Nanobody substitutions at a surface of ribosomal protein uS8

The nanobody in this study covered a patch of small ribosomal subunit protein uS8 where a helix bearing polar and acidic side chains lay beside strands bearing aromatic ones, with loops at the margins. Nothing was measured experimentally, so all structures and binding effects described here are computational predictions.

The target sequence was: MTGNDPFANALSALNNAESVGHLEQTVSPASNEIGSVLEVFYDRGYIDGFSFVDDGKAGEFEVELKGAINECGPVKPRYSAGADEFEKWEKRFLPARDYGTLVVTTSHGIMSHYEAREQGVGGQVIAYVY

The starting binder sequence was: QVQLQESGGGLVQPGGSLRLSCAASGYTSTHAILNWVRQAPGEGREWVSGIMWSDGSTYYADSVKGRFTIARDNVKNTLYLLMDSLKSDDTAVYYCARTIVIGDIDDDGVYWGQGTQVTVSS

Folding the sequences together gives this model.
């Protein structure tokens, strides 16, 4: 019923599924933005993978969980940060230095803040996971 | 990051052929789909074809099936569109686009090139 923020809903579903120990979670509707965040989660070791499923509508992702997510969620509002300005947001959303990941949307793509820092690009912080 | 640059457009007569190229640089995820999308004058964007980067599976819009072939060169990170039996209604700007969802080009997660013009006229 409260489905006017699919991005936030997807992250909440992952969070809930991990808290109860499910090995799989479907998120719908699918979108390229949600998919790109799942790629970051996969690359950083928080999920085992995901696949797109055509449900006759916008589609959905089936996400393979492995118990590695303690918490994930959207960042609201989507704070802007330069490539050298992520420390403030790490301290705000992540529990320790070098622990967890911020997801950043940049002109070069959606990526981890580690990758954004390495590439020297800034963007908006859209999600966190630890 | 993915940077996309199209080339190979031009003027061709009906029944002719063209090959479009898209140089992809930067990060290319195993979950990514590289696509060709076209926009005719005064029209919305129309998805044409896509290829799954991981396994090379190909997908085509009905309007081009049998006439267009999508391909990629993994070594050069280059996407191709071979267009045969061209018709006047194939005239459009052709874009290379990266998606995660097959055929979904209407959302903020799509990354676009600059486009290359294809004109089919006698």
């Amino acid at each position: 019923m409260t489905g006017n923020d699919p991005f936030a809903n997807a992250l909440s579903a992952l969070n809930n599924a991990e808290s109860v120990g499910h090995l799989e979670q479907t998120v719908s509707p699918a979108s390229n933005e949600i998919g790109s965040v799942l790629e970051v989660f996969y690359d950083r070791g928080y999920i085992d993978g995901f696949s797109f499923v055509d449900d006759g509508k916008a589609g959905e992702f089936e996400v393979e969980l492995k118990g590695a997510i303690n918490e994930c969620g959207p960042v609201k509002p989507r704070y802007s940060a330069g490539a050298d300005e992520f420390e403030k947001w790490e301290k705000r959303f992540l529990p320790a230095r070098d622990y967890g990941t911020l997801v950043v949307t940049t002109s070069h793509g959606i990526m981890s803040h580690y990758e954004a820092r390495e590439q020297g690009v800034g963007g908006q912080v859209i999600a966190y996971v630890y | 990051q993915v940077q996309l640059q199209e080339s190979g457009g031009g003027l061709v007569q009906p029944g002719g052929s063209l090959r479009l190229s898209c140089a992809a640089s930067g990060y290319t995820s195993t979950h990514a789909i590289l696509n060709w999308v076209r926009q005719a004058p005064g029209e919305g964007r129309e998805w044409v074809s896509g290829i799954m980067w991981s396994d090379g599976s190909t997908y085509y819009a009905d309007s081009v099936k049998g006439r267009f072939t999508i391909a990629r060169d993994n070594v050069k990170n280059t996407l191709y569109l071979l267009m045969d039996s061209l018709k006047s209604d194939d005239t459009a700007v052709y874009y290379c686009a990266r998606t995660i969802v097959i055929g979904d080009i209407d959302d903020d997660g799509v990354y676009w090139g600059q486009g290359t013009q294809v004109t089919v006229s006698s």

Residues were numbered sequentially along each chain, not by an antibody scheme. The starting binder made contact mainly through two loops, CDR1 and CDR3. Each mutant was made from the best design so far and compared with it.

With Asp107Ser in CDR3, recognition of the target was predicted to continue largely unaltered. The aspartate had rested against target Asn32 and hydrogen-bonded to its backbone and side chain. Serine kept the side-chain bond, and binder Asp104 made new contacts with Asn32, perhaps offsetting losses here and at target Ser36 and Glu39. The starting design was retained.

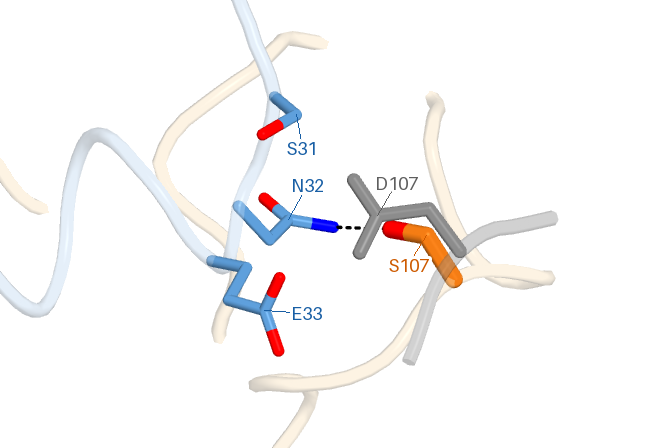
Asp107Ser is shown near target Ser31, Asn32 and Glu33, with the old side chain gray, the new one orange and target residues blue. These views use one predicted model apiece and draw its polar contacts as dashes; the text follows the consensus of the predictions, so the two can differ.

Following Val101Phe in CDR3, the binder was predicted to bind more weakly. Valine had fitted against target Ala30, Ser31 and Phe52 while its backbone bonded to Asn32. The mutant could not be placed reliably, but a ring may have been too bulky for that space. Valine stayed.

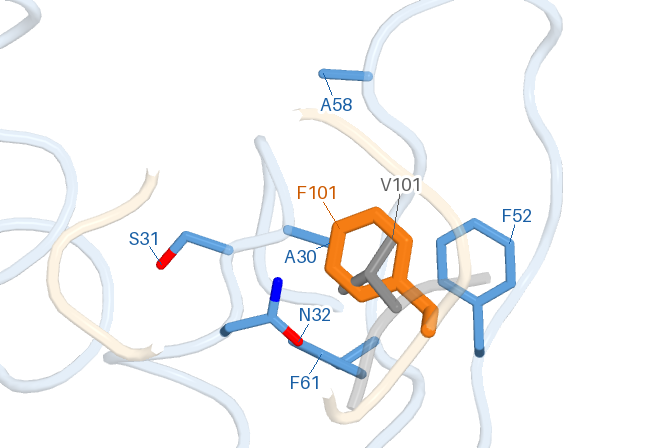
Val101Phe is shown with target Ala30, Ser31, Asn32 and Phe52.

His31Tyr in CDR1, together with Asp107Gln, appeared in the calculations to impair binding. Histidine had touched target Phe50, and aspartate had held target Asn32. With no dependable model of the new contacts, neither substitution could be blamed alone, and both were dropped.

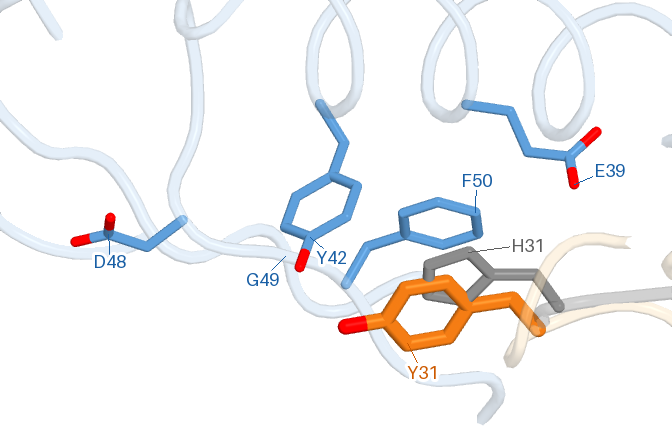
His31Tyr is shown with target Glu39, Tyr42 and Phe50.

When His31Phe was introduced, predicted binding improved. Phenylalanine kept the contact with target Phe50 and also reached Glu39 and Tyr42. A nonpolar ring probably suited this aromatic junction of helix and strand better than the smaller, polar histidine. This mutant became the best design so far.

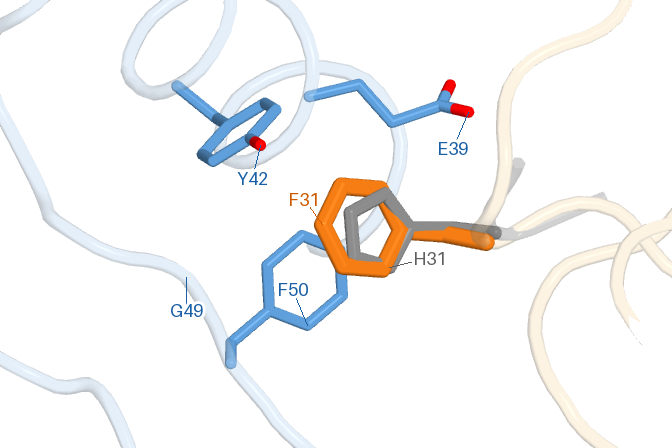
His31Phe is shown with target Glu39, Tyr42, Gly49 and Phe50.

Thr99Leu and Ile100Glu, paired in CDR3, were expected to lower affinity greatly. Threonine had only grazed target Asn32, whereas isoleucine had lain against Gly35, Glu39, Phe50 and Phe61. The new arrangement was uncertain. A negative charge among aromatic rings and beside target Glu39 would plausibly be costly, although the leucine may also have contributed. Neither was kept.

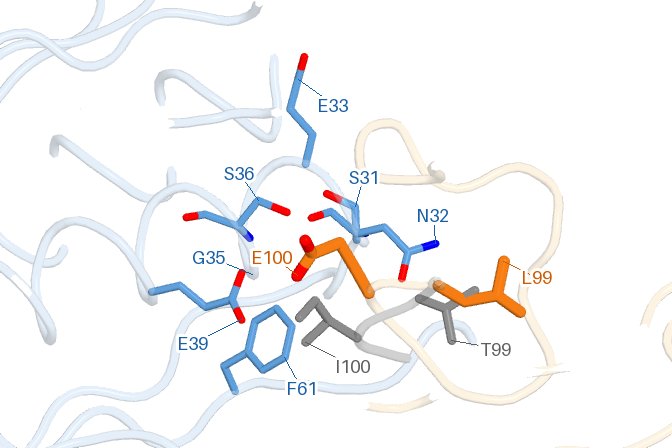
Thr99Leu and Ile100Glu are laid onto the earlier design's pose beside target Asn32, Gly35, Glu39 and Phe61.

With Tyr27His in CDR1 and Thr99Leu, recognition was predicted to deteriorate sharply. Tyrosine had touched and hydrogen-bonded to target Asp43, which the shorter histidine might not reach, though no reliable structure showed this. Thr99Leu came under suspicion for appearing in both this mutant and the previous one, but it was not tested alone. The pair was discarded.

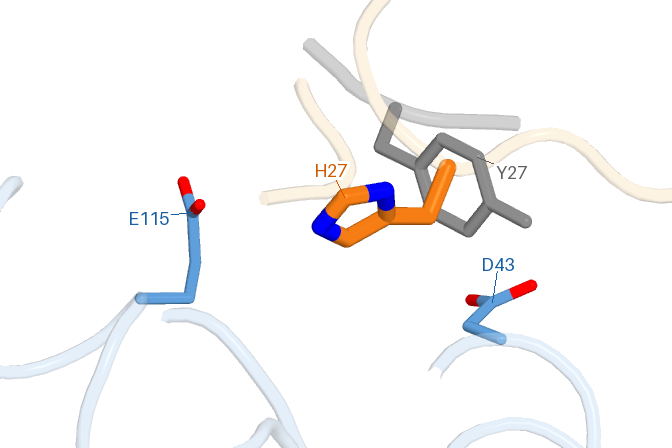
Tyr27His is shown with target Asp43 and Glu115.

Following Phe31Lys, modelled binding was far weaker. The ring that had met target Glu39, Tyr42 and Phe50 gave way to a flexible, charged chain whose placement was unclear. Any attraction to Glu39 apparently failed to make up for the lost aromatic surface, and phenylalanine remained.

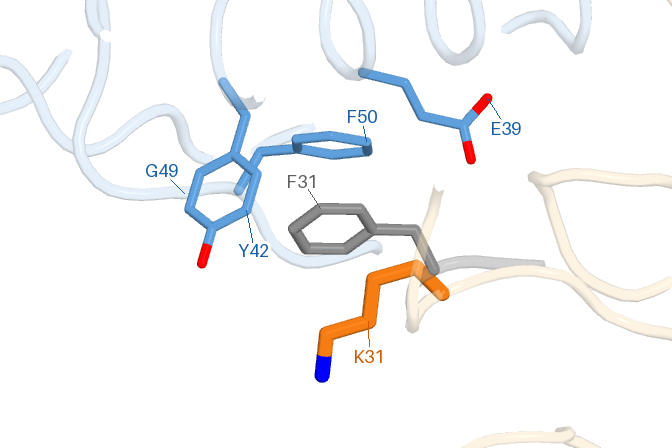
Phe31Lys is laid onto the earlier design's pose beside target Glu39, Tyr42 and Phe50.

Phe31Leu appeared to impair binding in the predictions, and was set aside. Its contacts could not be assigned with confidence. Since leucine is nonpolar and cost less than lysine, the series suggested that hydrophobicity helped here, but that a flat ring matched target Tyr42 and Phe50 better than a branched chain.

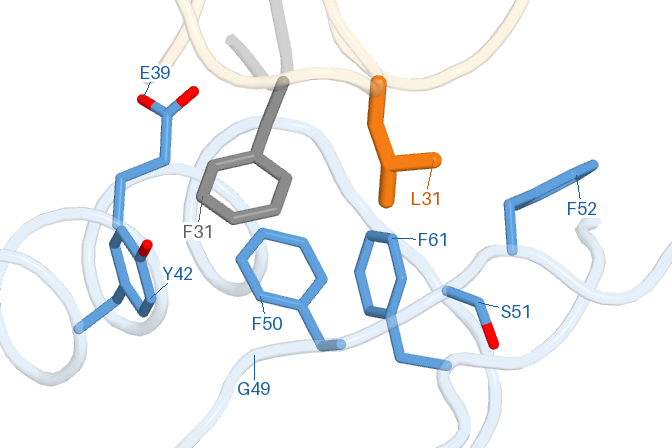
Phe31Leu is shown with target Glu39, Tyr42, Phe50 and Phe61.

When Asp104Asn was introduced into CDR3, computed binding improved. The contacts did not explain why: the backbone bond to target Asn32 persisted, and binder Tyr27 lost its hydrogen bond to target Asp43. Removing a negative charge from a loop facing an acidic helix was one possible benefit. Asn104 was carried forward with Phe31.

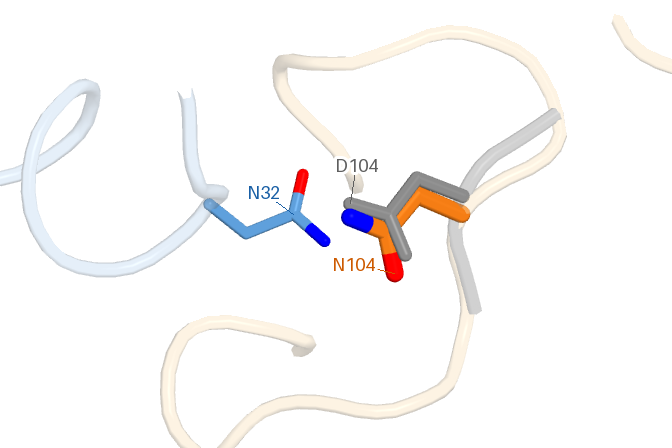
Asp104Asn is shown with target Asn32.

Ile102Pro in CDR3 was expected to raise affinity. Isoleucine had made no lasting contact, whereas proline settled against target Phe52. Proline rings often sit well on aromatic faces, and the restricted backbone may also have steadied the loop. The substitution joined the best design so far.

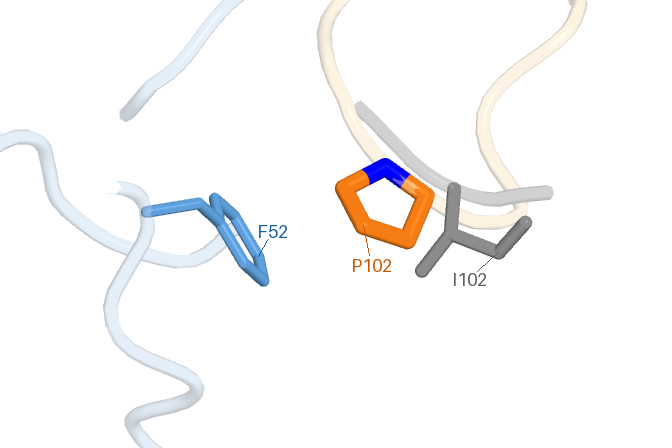
Ile102Pro is shown with target Phe52.

With Val110Ser in CDR3, recognition was predicted to deteriorate. Valine had leaned on target Asn32, which serine scarcely reached, and binder Asp107 lost both its hydrogen bonds and its packing with that residue. Valine, which was retained, may therefore have helped position its neighbours as well as making its own contact.

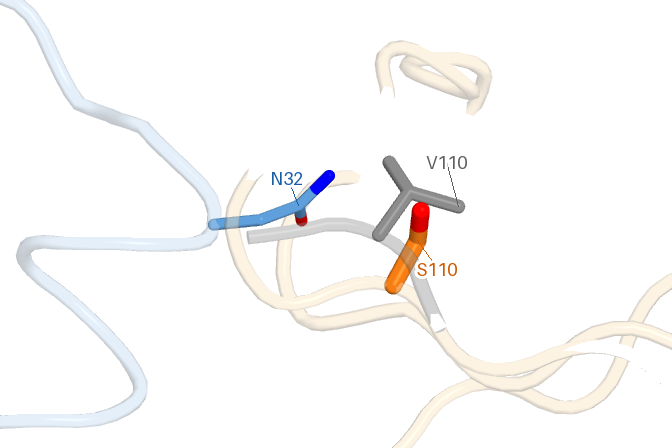
Val110Ser is shown with target Asn32.

Following Arg98Leu at the base of CDR3, the binder was predicted to bind more weakly. Arginine had formed a salt bridge with target Glu39, while the shorter, uncharged leucine found no consistent partner. Losing that charge pair was the likely cause, and arginine stayed.

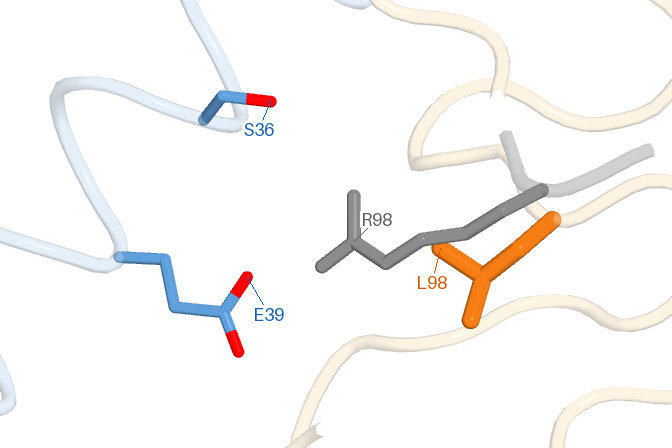
Arg98Leu is shown with target Ser36 and Glu39.

Tyr111Arg, at the other end of CDR3, appeared to have little effect on modelled binding. Tyrosine had touched target Gly109 and bonded to the backbone of Ile110. Arginine instead lay against target His108 and bonded to the backbones of Ser107 and His108. The exchange seemed roughly even, and tyrosine was kept.

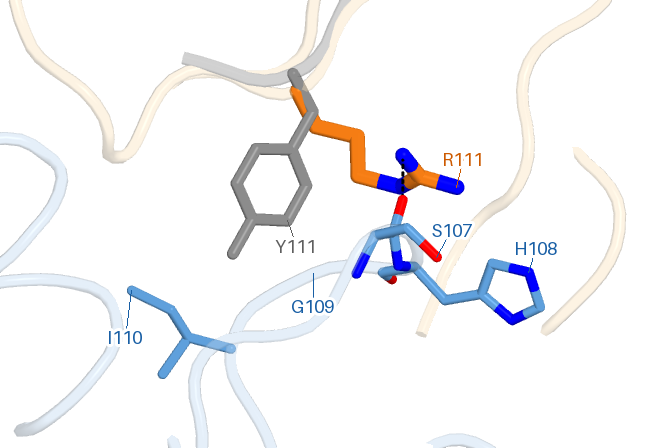
Tyr111Arg is shown with target Ser107, His108, Gly109 and Ile110.

When Met52Phe in CDR2 and Ile100Phe were introduced together, predicted binding improved. Methionine had lacked a stable contact, but the binder's new Phe52 met the target's own Phe52. Binder Phe100 preserved the contacts with target Asn32, Gly35, Phe50 and Phe61 and extended to Ser36 and Glu39. Among other shifts, the backbone of binder Gly109 gained a bond to target Ser36, while binder Tyr111 lost its bond to target Ile110. Broader aromatic packing probably helped, though neither substitution could be credited separately. Both were carried forward.

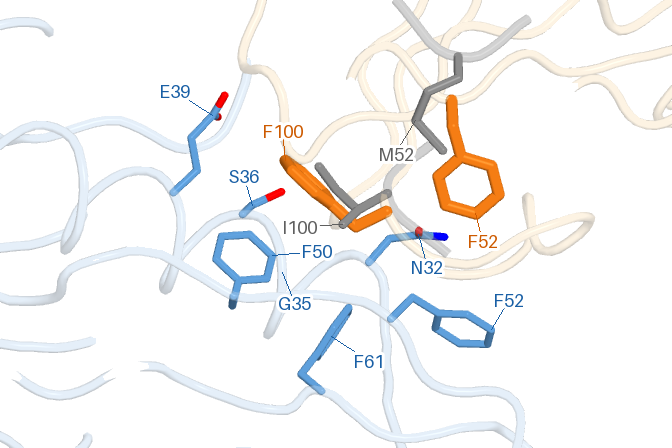
Met52Phe and Ile100Phe are shown with target Ser36, Glu39, Phe50, Phe52 and Phe61.

Pro102Leu was expected to leave affinity about the same. Leucine also rested on target Phe52, while binder Gln1 gained contact with target Gln119 and binder Arg98 bonded to target Ser36. Reaching Phe52, which isoleucine had not done steadily, thus seemed more important than proline's rigidity. Proline was retained.

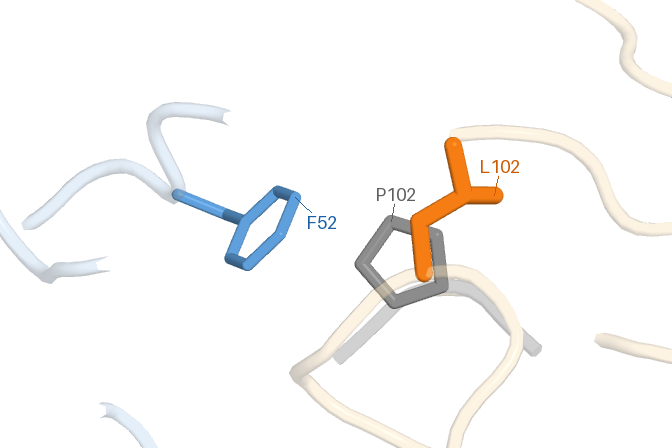
Pro102Leu is shown with target Phe52.

The best design overall combined His31Phe, Met52Phe, Ile100Phe, Ile102Pro and Asp104Asn. It was predicted to bind far better than the start, and its interface was modelled with confidence.

Its sequence was: QVQLQESGGGLVQPGGSLRLSCAASGYTSTFAILNWVRQAPGEGREWVSGIFWSDGSTYYADSVKGRFTIARDNVKNTLYLLMDSLKSDDTAVYYCARTFVPGNIDDDGVYWGQGTQVTVSS

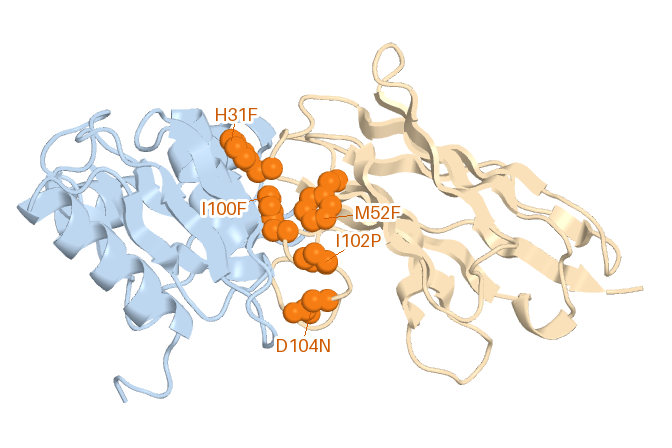
The whole final complex is shown with the target pale blue, the binder pale orange and side chains that differ from the start as orange spheres.

For this target, the predictions favored a binder that covered the aromatic patch of Tyr42, Phe50, Phe52 and Phe61 with well-fitted nonpolar side chains. In the binder, that meant phenylalanine at 31, the jointly tested phenylalanines at 52 and 100, a compact valine at 101, and proline or leucine at 102. Along the helix, they favored binder Arg98 paired with target Glu39, and a CDR3 that surrounded target Asn32 with backbone bonds from positions 100, 101 and a neutral Asn104, supported by Val110. Binder positions 107 and 111 tolerated serine and arginine, respectively, both still able to hydrogen-bond. The predictions argued against lysine or leucine at 31, a large ring at 101, serine at 110 and loss of the salt bridge at 98. Glutamate at 100, leucine at 99 and histidine at 27 also looked best avoided, although that evidence came only from paired substitutions.